The nanobody covered a surface formed by a helix, neighbouring strands and loops of an Xcc1710-like domain-containing protein from Aestuariivirga. All structures and effects on binding described here were computed predictions, and none was measured.

Target sequence: MSHRGPILALPSGIYAWNIDPLALAPADFSMVITEKAEIDLFLIGMGPEMARPPKPVRAALEAAGIMYDPMATGHAVSTYNLLLEEKRRVAAALIAVDFAA

Starting nanobody: QVQLQESGGGSVQAGGSLTLSCAASGYTSSIFMMGWFRQAPGKENEGVAAILGDEGLRTYADSVKGRFTISRDNAKDTVYLRMNSLKPEDTAIYYCASKSTPGRNFEGYDYWGQGTQVTVSS

Predicted starting complex, target first:
């Protein structure tokens, strides 16, 4: 059931997201912040279940003025695709439902 | 090596619909994304839509958002492009392509199909 690991979907492309899912830090979101002018909503797939990102991450996103919404990863994928069909400018950062070894 | 085979092209009147298919074969486990590109006469090749293999995330060119839908049948390694509300400017040769690496949505595609003609008459 392993996936190809964490993924960052930005207006520019879909990238490998080189993070430690157990220790998210503000620097892990630097690419999102770089493209923030092109993003109306940033979805964060936190794994198999919804979880709140760590306080330092939340503070960095809020300071950058990014509208974000954490949720379970599967929900983030379906919400992302739905919003694209509605012509919304969305980005997503996705932690896999199980972590790669 | 990956081989890509398009089908489903043809002629339709403006406002009509058409669905393209792309069957992948060969070393398909190496595919990261599959996408559709098009080239109209006298114009450069442009990306239309692409889909991430495992997670099903999608991307679209602005000119086709809301009209075109990319989808995938994982059991058959087949990707589809459903084109609705077709306009004469959608007339082009449509190419299926695949890439093995992450990156920009419509860059770095390694393997290409032969193309299928779509003609939209007014």
């Amino acid at each position: 059931m392993s996936h190809r690991g964490p993924i960052l979907a930005l207006p520019s492309g879909i990238y490998a997201w080189n993070i430690d899912p157990l220790a998210l830090a503000p620097a892990d979101f630097s690419m999102v912040i770089t493209e923030k002018a092109e993003i109306d909503l940033f979805l964060i797939g936190m794994g198999p279940e919804m979880a709140r990102p760590p306080k330092p991450v939340r503070a960095a996103l809020e300071a950058a003025g990014i509208m974000y919404d954490p949720m379970a990863t599967g929900h983030a994928v379906s919400t992302y695709n739905l919003l694209l069909e509605e012509k919304r400018r969305v980005a997503a950062a996705l932690i896999a439902v199980d972590f790669a070894a | 090596q990956v081989q890509l085979q398009e089908s489903g092209g043809g002629s339709v009147q403006a406002g009509g619909s058409l669905t393209l298919s792309c069957a992948a074969s060969g070393y398909t486990s190496s595919i990261f994304m599959m996408g559709w590109f098009r080239q109209a006469p006298g114009k450069e090749n442009e990306g239309v839509a692409a889909i991430l293999g495992d997670e099903g995330l999608r991307t679209y060119a602005d000119s086709v958002k809301g009209r075109f839908t990319i989808s995938r049948d994982n059991a058959k390694d087949t990707v589809y492009l459903r084109m609705n509300s077709l306009k004469p400017e959608d007339t082009a040769i449509y190419y299926c392509a695949s890439k093995s690496t992450p990156g920009r949505n419509f860059e770095g595609y390694d393997y290409w199909g032969q193309g299928t003609q779509v003609t939209v008459s007014s």

Residues were numbered sequentially along each chain, without an antibody numbering scheme. In the starting model, binder Phe32 and Met33 of CDR1 and Leu52 and Leu57 of CDR2 gathered around target Ile14. CDR2 also reached the target helix at Asn81 and Glu85, while CDR3 ran along target Pro11 to Tyr15. Each candidate carried one substitution in the binder and was compared with the running best, initially the starting nanobody.

With L57W, the predicted hold of the binder on the target loosened greatly. Leu57 in CDR2 had rested against target Ile14, Val77, Tyr80 and Leu94, a hydrophobic patch between the helix and the strands. The tryptophan variant could not be placed on the target with confidence, suggesting that the indole was too bulky or the wrong shape for this site.

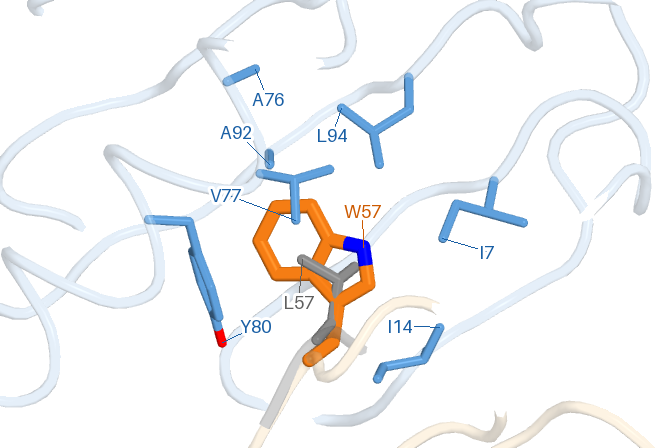
L57W near target Ile14, Val77, Tyr80 and Leu94, with the old side chain in gray, the new one in orange and target residues in blue. Throughout, dashed lines are the polar contacts of just the one model drawn; the text follows the consensus of the predictions, so the two can differ.

Versus the running best, the G103M variant was predicted to be a far weaker binder. Gly103 in CDR3 had formed a main-chain hydrogen bond with target Ile14, and methionine left the complex without a reliable model. Glycine may have allowed a close approach, or a backbone conformation, that a side chain prevented.

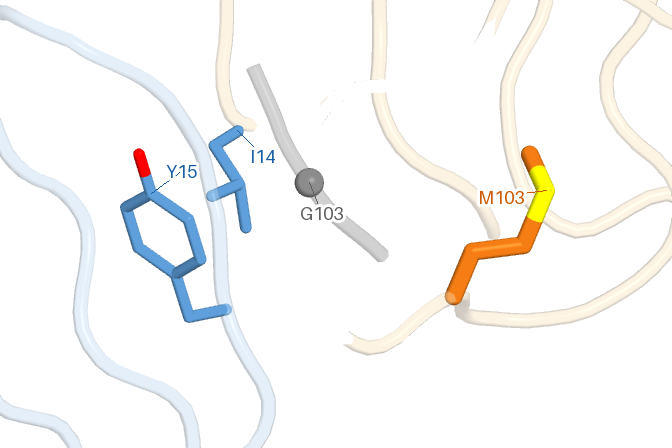
G103M, laid onto the earlier design's pose, beside target Ile14 and Tyr15.

R58F moved predicted binding neither up nor down to any clear degree. Arg58 in CDR2 had packed against target Asn81, hydrogen-bonded to it through the binder backbone, and formed a salt bridge with target Glu85. Phenylalanine kept the Asn81 interactions and lay against Glu85, so the added packing may have offset the lost charge pair. Arginine was retained.

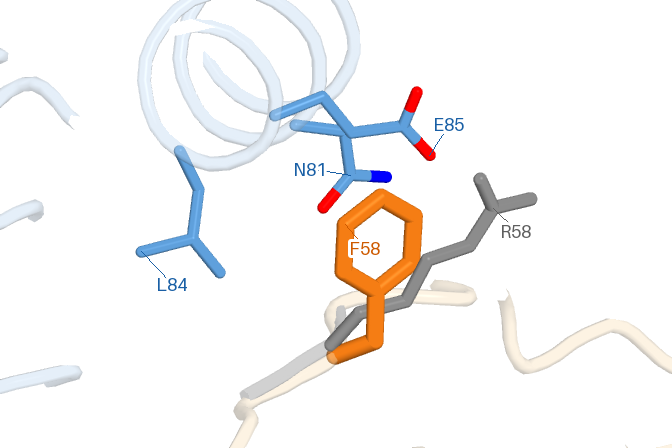
R58F beside target Asn81, Leu84 and Glu85.

For N105P, the prediction was sharply reduced binding. Asn105 in CDR3 had hydrogen-bonded to the backbone of target Pro11, paired main chain to main chain with Ser12 and packed against Gly13. No dependable pose emerged with proline, which lacks both a backbone NH and a polar side chain and was probably unable to reproduce this arrangement.

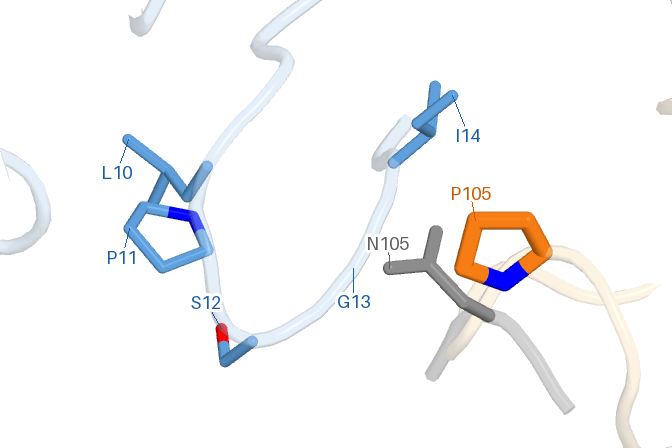
N105P at the target segment from Leu10 to Ile14.

N105G amounted to a large loss for predicted binding. The placement of the binder again became uncertain. Because glycine keeps the backbone NH, the result suggested that the asparagine side chain itself mattered, through its contacts at the target's Pro11 to Gly13 turn or by steadying CDR3.

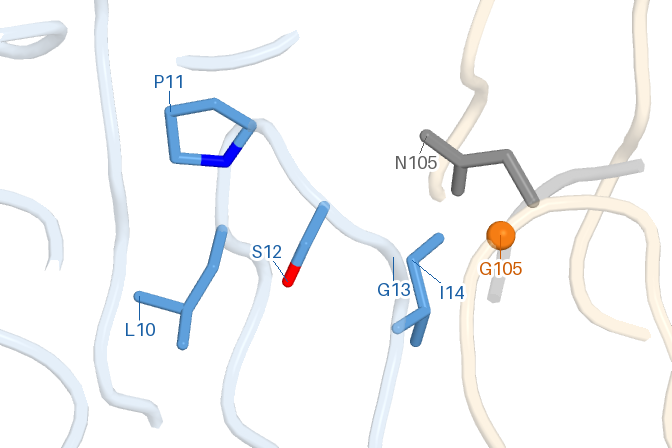
N105G near target Pro11, Ser12 and Gly13.

With E55I, the modelled grip on the target tightened. Glu55 in CDR2 had only grazed target His3, Arg4 and Val77, whereas isoleucine made light contact with Ile7, Val77 and Leu94. These contacts were too faint to explain the gain fully, but an aliphatic side chain plausibly suited such nonpolar neighbours better than a carboxylate, which is costly to strip of water. The E55I variant became the running best.

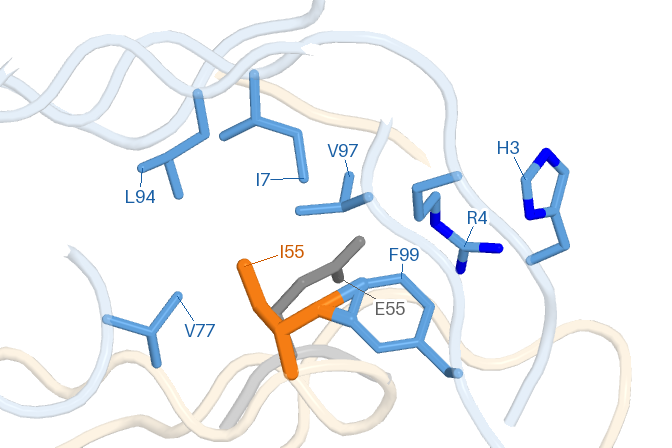
E55I among target His3, Arg4, Ile7, Val77 and Leu94.

Against this new running best, N105P was expected to give a much weaker binder. A pose was obtained this time, and in it proline merely brushed target Gly13, without the hydrogen bonds that asparagine had made to Pro11 and Ser12. Binder Arg72 gained contact with target Met1, but the salt bridge from binder Arg58 to target Glu85 disappeared, suggesting that the disturbance spread beyond CDR3.

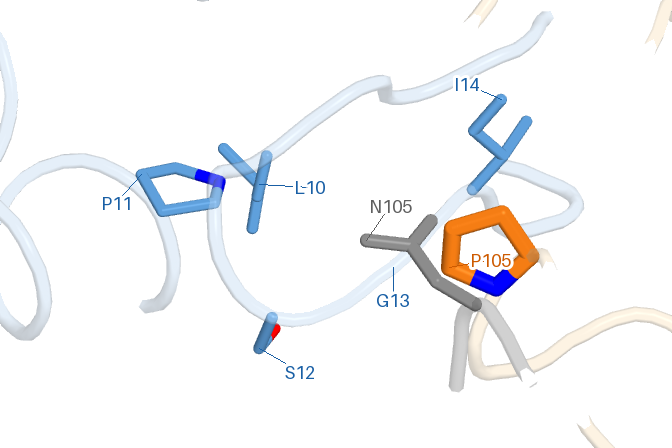
N105P in the Ile55 background, near target Pro11, Ser12 and Gly13.

R104G pushed predicted binding steeply downward. Arg104 in CDR3 had made only glancing contact with target Ser12, Gly13 and Tyr15, yet the glycine variant had no trustworthy pose. The contacts did not account for so large an effect; added flexibility between the hydrogen-bonding binder residues Gly103 and Asn105 was one possibility.

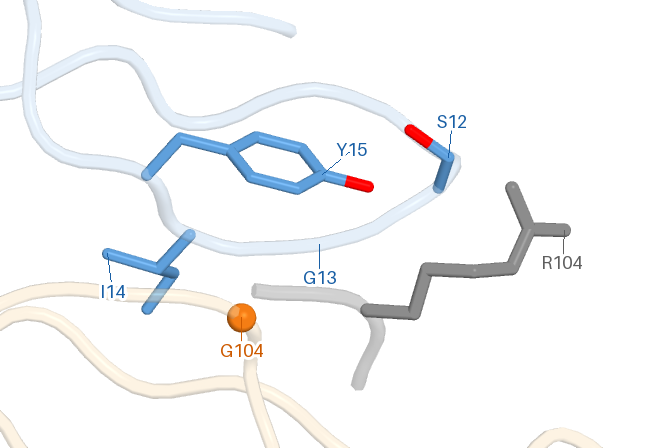
R104G beside target Ser12, Gly13, Ile14 and Tyr15.

R104W was computed to reduce binding severely. Tryptophan likewise left the binding mode unresolved, so bulk alone did not stand in for arginine. Taken with the glycine result, this suggested that Arg104 supported the loop's shape or supplied a useful charge, roles that its light contacts with the target would not have revealed.

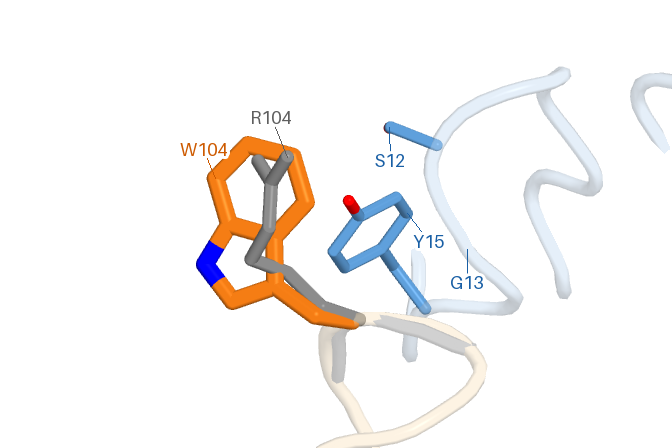
R104W beside target Ser12, Gly13 and Tyr15.

S29P was essentially neutral for predicted binding. Ser29 in CDR1 had lightly touched target Met1 and Ser2, and proline made no persistent contact with the target. The fleeting contact with the chain terminus apparently contributed little in this background, and serine was kept.

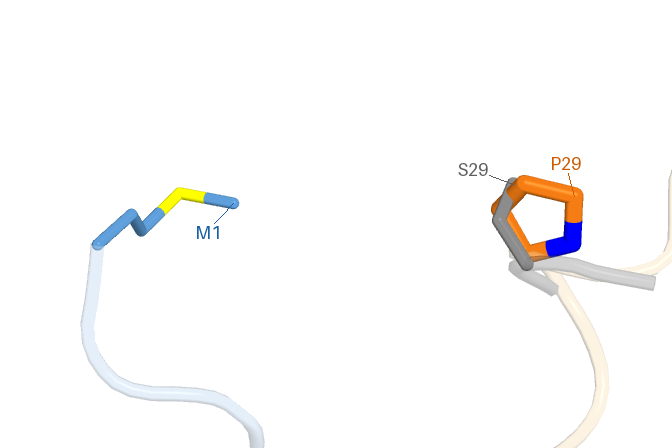
S29P near target Met1.

With G103L, the binder's predicted hold slackened drastically. In place of the main-chain bond between Gly103 and target Ile14, there was again no credible arrangement of the complex. Leucine and methionine had thus behaved alike, consistent with a position that had little room for a side chain or required the conformational freedom of glycine.

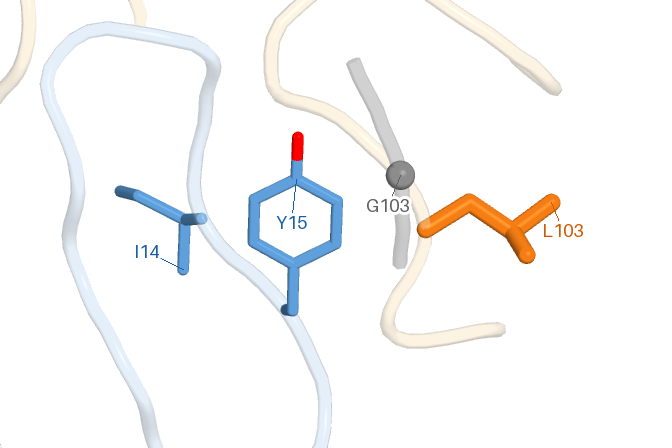
G103L beside target Ile14 and Tyr15.

Compared with the running best, the G53A variant was predicted to bind about equally well. Gly53 in CDR2 had skimmed target Met1, whereas alanine had no lasting target contact, and neighbouring binder Asp54 lost its packing against target Ser2. The added methyl group seemed tolerable but brought no benefit, and it was not carried forward.

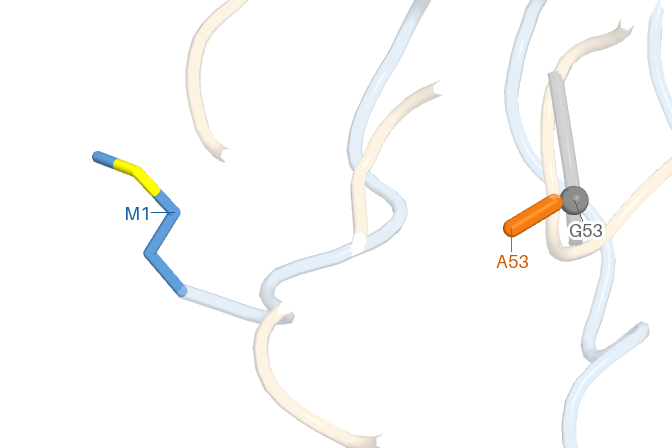
G53A near target Met1.

D54L shifted predicted binding downward. Asp54 in CDR2 had packed against target Met1, Ser2 and Arg4 and formed a salt bridge with Arg4. Leucine retained only the Met1 contact. It appeared to surrender the polar interaction with the target's N-terminal segment without finding enough nonpolar surface in return.

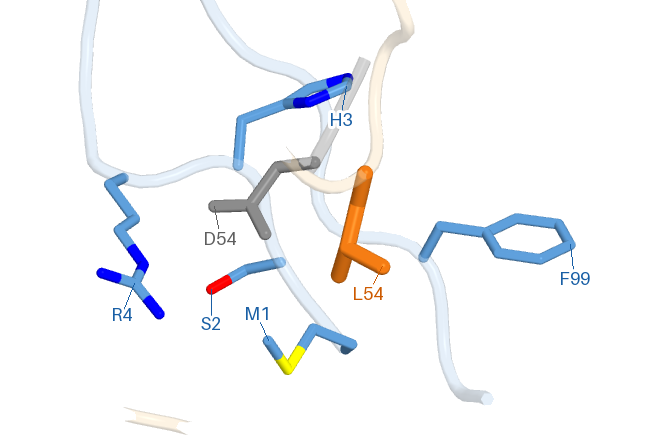
D54L beside target Met1, Ser2, His3 and Arg4.

For R58K, the prediction was greatly enhanced binding. Like arginine, lysine packed against target Asn81, kept the backbone hydrogen bond to it and formed a salt bridge with Glu85, so the contacts at this position did not explain the gain. Nearby, binder framework residue Tyr60 newly packed against target Leu84. The slimmer lysine may have let the binder settle closer to the helix, which neither arginine nor phenylalanine had achieved. This candidate, carrying E55I and R58K, became the running best.

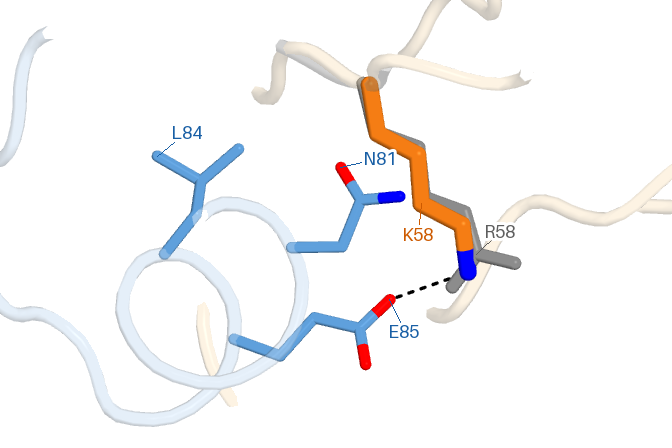
R58K beside target Asn81, Leu84 and Glu85.

D54F represented a gain for predicted binding. In the running best, Asp54 had touched target Ser2 and His3 and hydrogen-bonded to the His3 backbone, with no salt bridge to Arg4. Phenylalanine instead packed against target Arg4, Ile7 and Val97. In CDR1, binder Ser29 and Ile31 gained backbone hydrogen bonds to target Ser2 and Phe32 packed against it, while binder Ile55 lost contact with target Phe99. The aromatic ring seemed to reach nonpolar surface that leucine had missed, although the two were tested in different backgrounds. D54F was added to the running best.

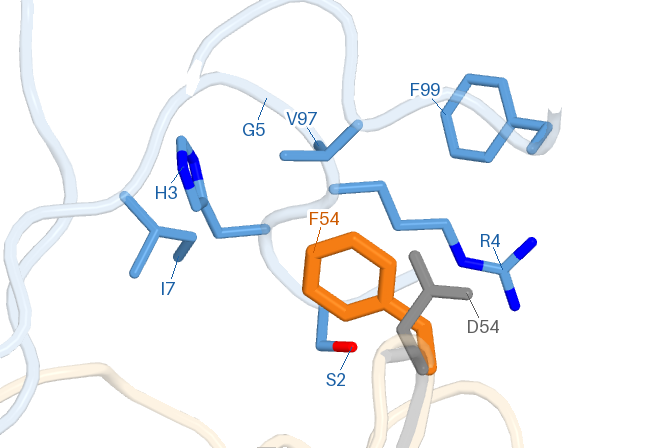
D54F among target Ser2, His3, Arg4, Ile7 and Val97.

With F32Q, the computed hold on the target weakened. Phe32 in CDR1 had lain against target Ser2, His3, Ile7 and Ile14; glutamine kept Ser2 and hydrogen-bonded to the His3 backbone but left both isoleucines. Binder Ile31 lost its bond to target Ser2, the bond from Ser29 changed form, and binder Pro102 lost contact with target His3, although binder Leu57 regained Ile14. The new polar contact apparently did not repay the lost hydrophobic packing.

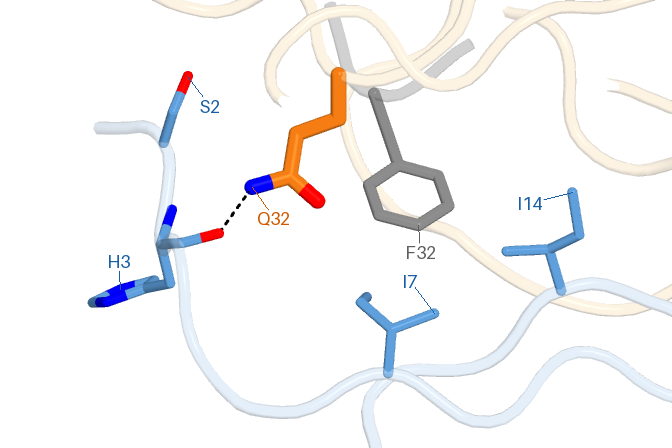
F32Q among target Ser2, His3, Ile7 and Ile14.

Relative to the running best, the L57H variant was predicted to bind far more weakly. Leu57 had nestled against target Val77, Tyr80 and Leu94, and histidine yielded no convincing complex. As with tryptophan, a rigid ring bearing polar nitrogen seemed a poor match for a site that accommodated a branched aliphatic side chain.

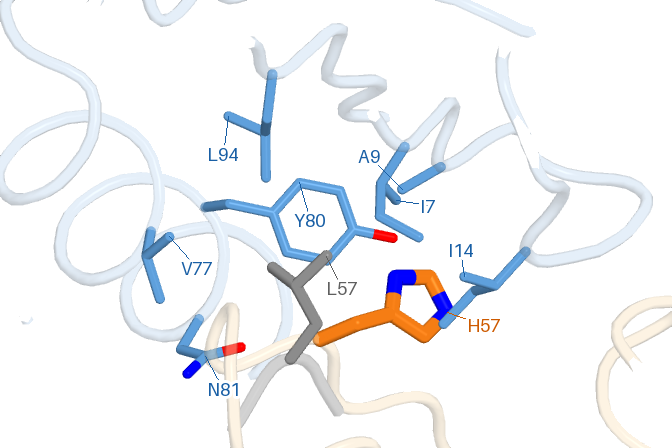
L57H, laid onto the earlier design's pose, near target Val77, Tyr80 and Leu94.

N105S drove predicted binding far downward. Serine preserved the main-chain bond with target Ser12 but lost asparagine's hydrogen bond to the Pro11 backbone and its packing against Ser12 and Gly13. Binder Phe32 also lost contact with target Ile7. Together with the proline and glycine variants, this suggested that the backbone bond was insufficient without the reach of the asparagine amide.

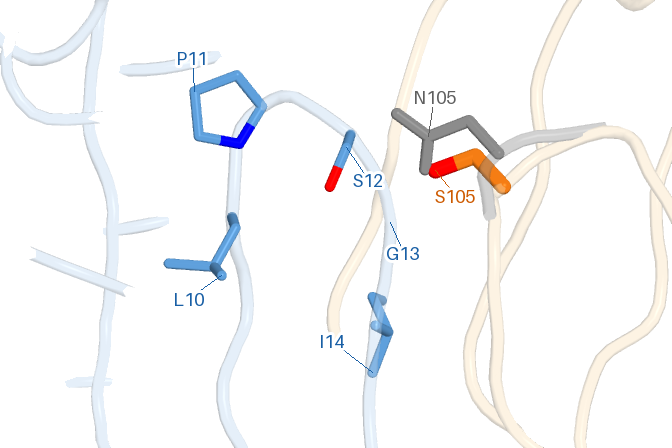
N105S near target Pro11, Ser12 and Gly13.

The best design overall combined E55I, R58K and D54F, all in CDR2. It was predicted to bind far better than the starting nanobody, and its interface was modelled with confidence.

Final nanobody: QVQLQESGGGSVQAGGSLTLSCAASGYTSSIFMMGWFRQAPGKENEGVAAILGFIGLKTYADSVKGRFTISRDNAKDTVYLRMNSLKPEDTAIYYCASKSTPGRNFEGYDYWGQGTQVTVSS

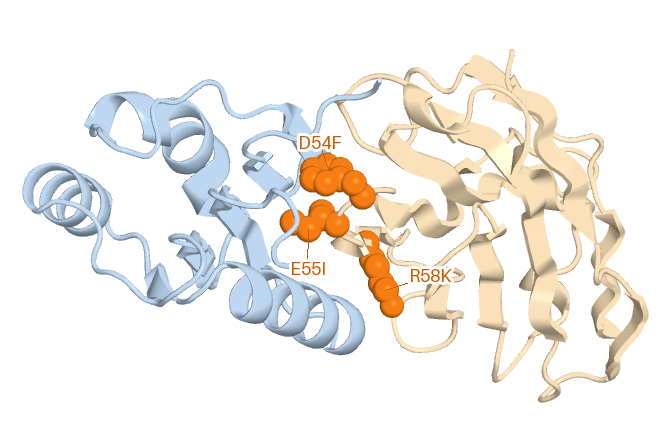
The whole final complex, with the target in pale blue, the binder in pale orange and the substituted side chains Phe54, Ile55 and Lys58 as orange spheres.

Overall, the predictions favored a binder that covered the target's hydrophobic surface with well-fitted nonpolar side chains: Leu57 against target Val77, Tyr80 and Leu94, Phe32 against Ile7 and Ile14, Phe54 against Arg4, Ile7 and Val97, and Ile55 against Val77 and Val97. On the helix, they favored lysine at binder position 58, paired with target Glu85, with the backbones of binder residues 56 and 58 bonded to target Asn81 and binder Tyr60 against target Leu84 and Glu85. Along target Pro11 to Tyr15, they favored keeping CDR3 intact, with glycine at 103 for the main-chain bond to Ile14, arginine at 104 despite its faint contacts, and asparagine at 105 for the backbone of Pro11 and Ser12.

The changes to avoid, on these predictions, were tryptophan or histidine at binder position 57, glutamine at 32, leucine at 54, and every replacement tried at 103 to 105. Binder positions 29 and 53 accepted proline and alanine without benefit, although Ser29 was varied only before its backbone had engaged target Ser2.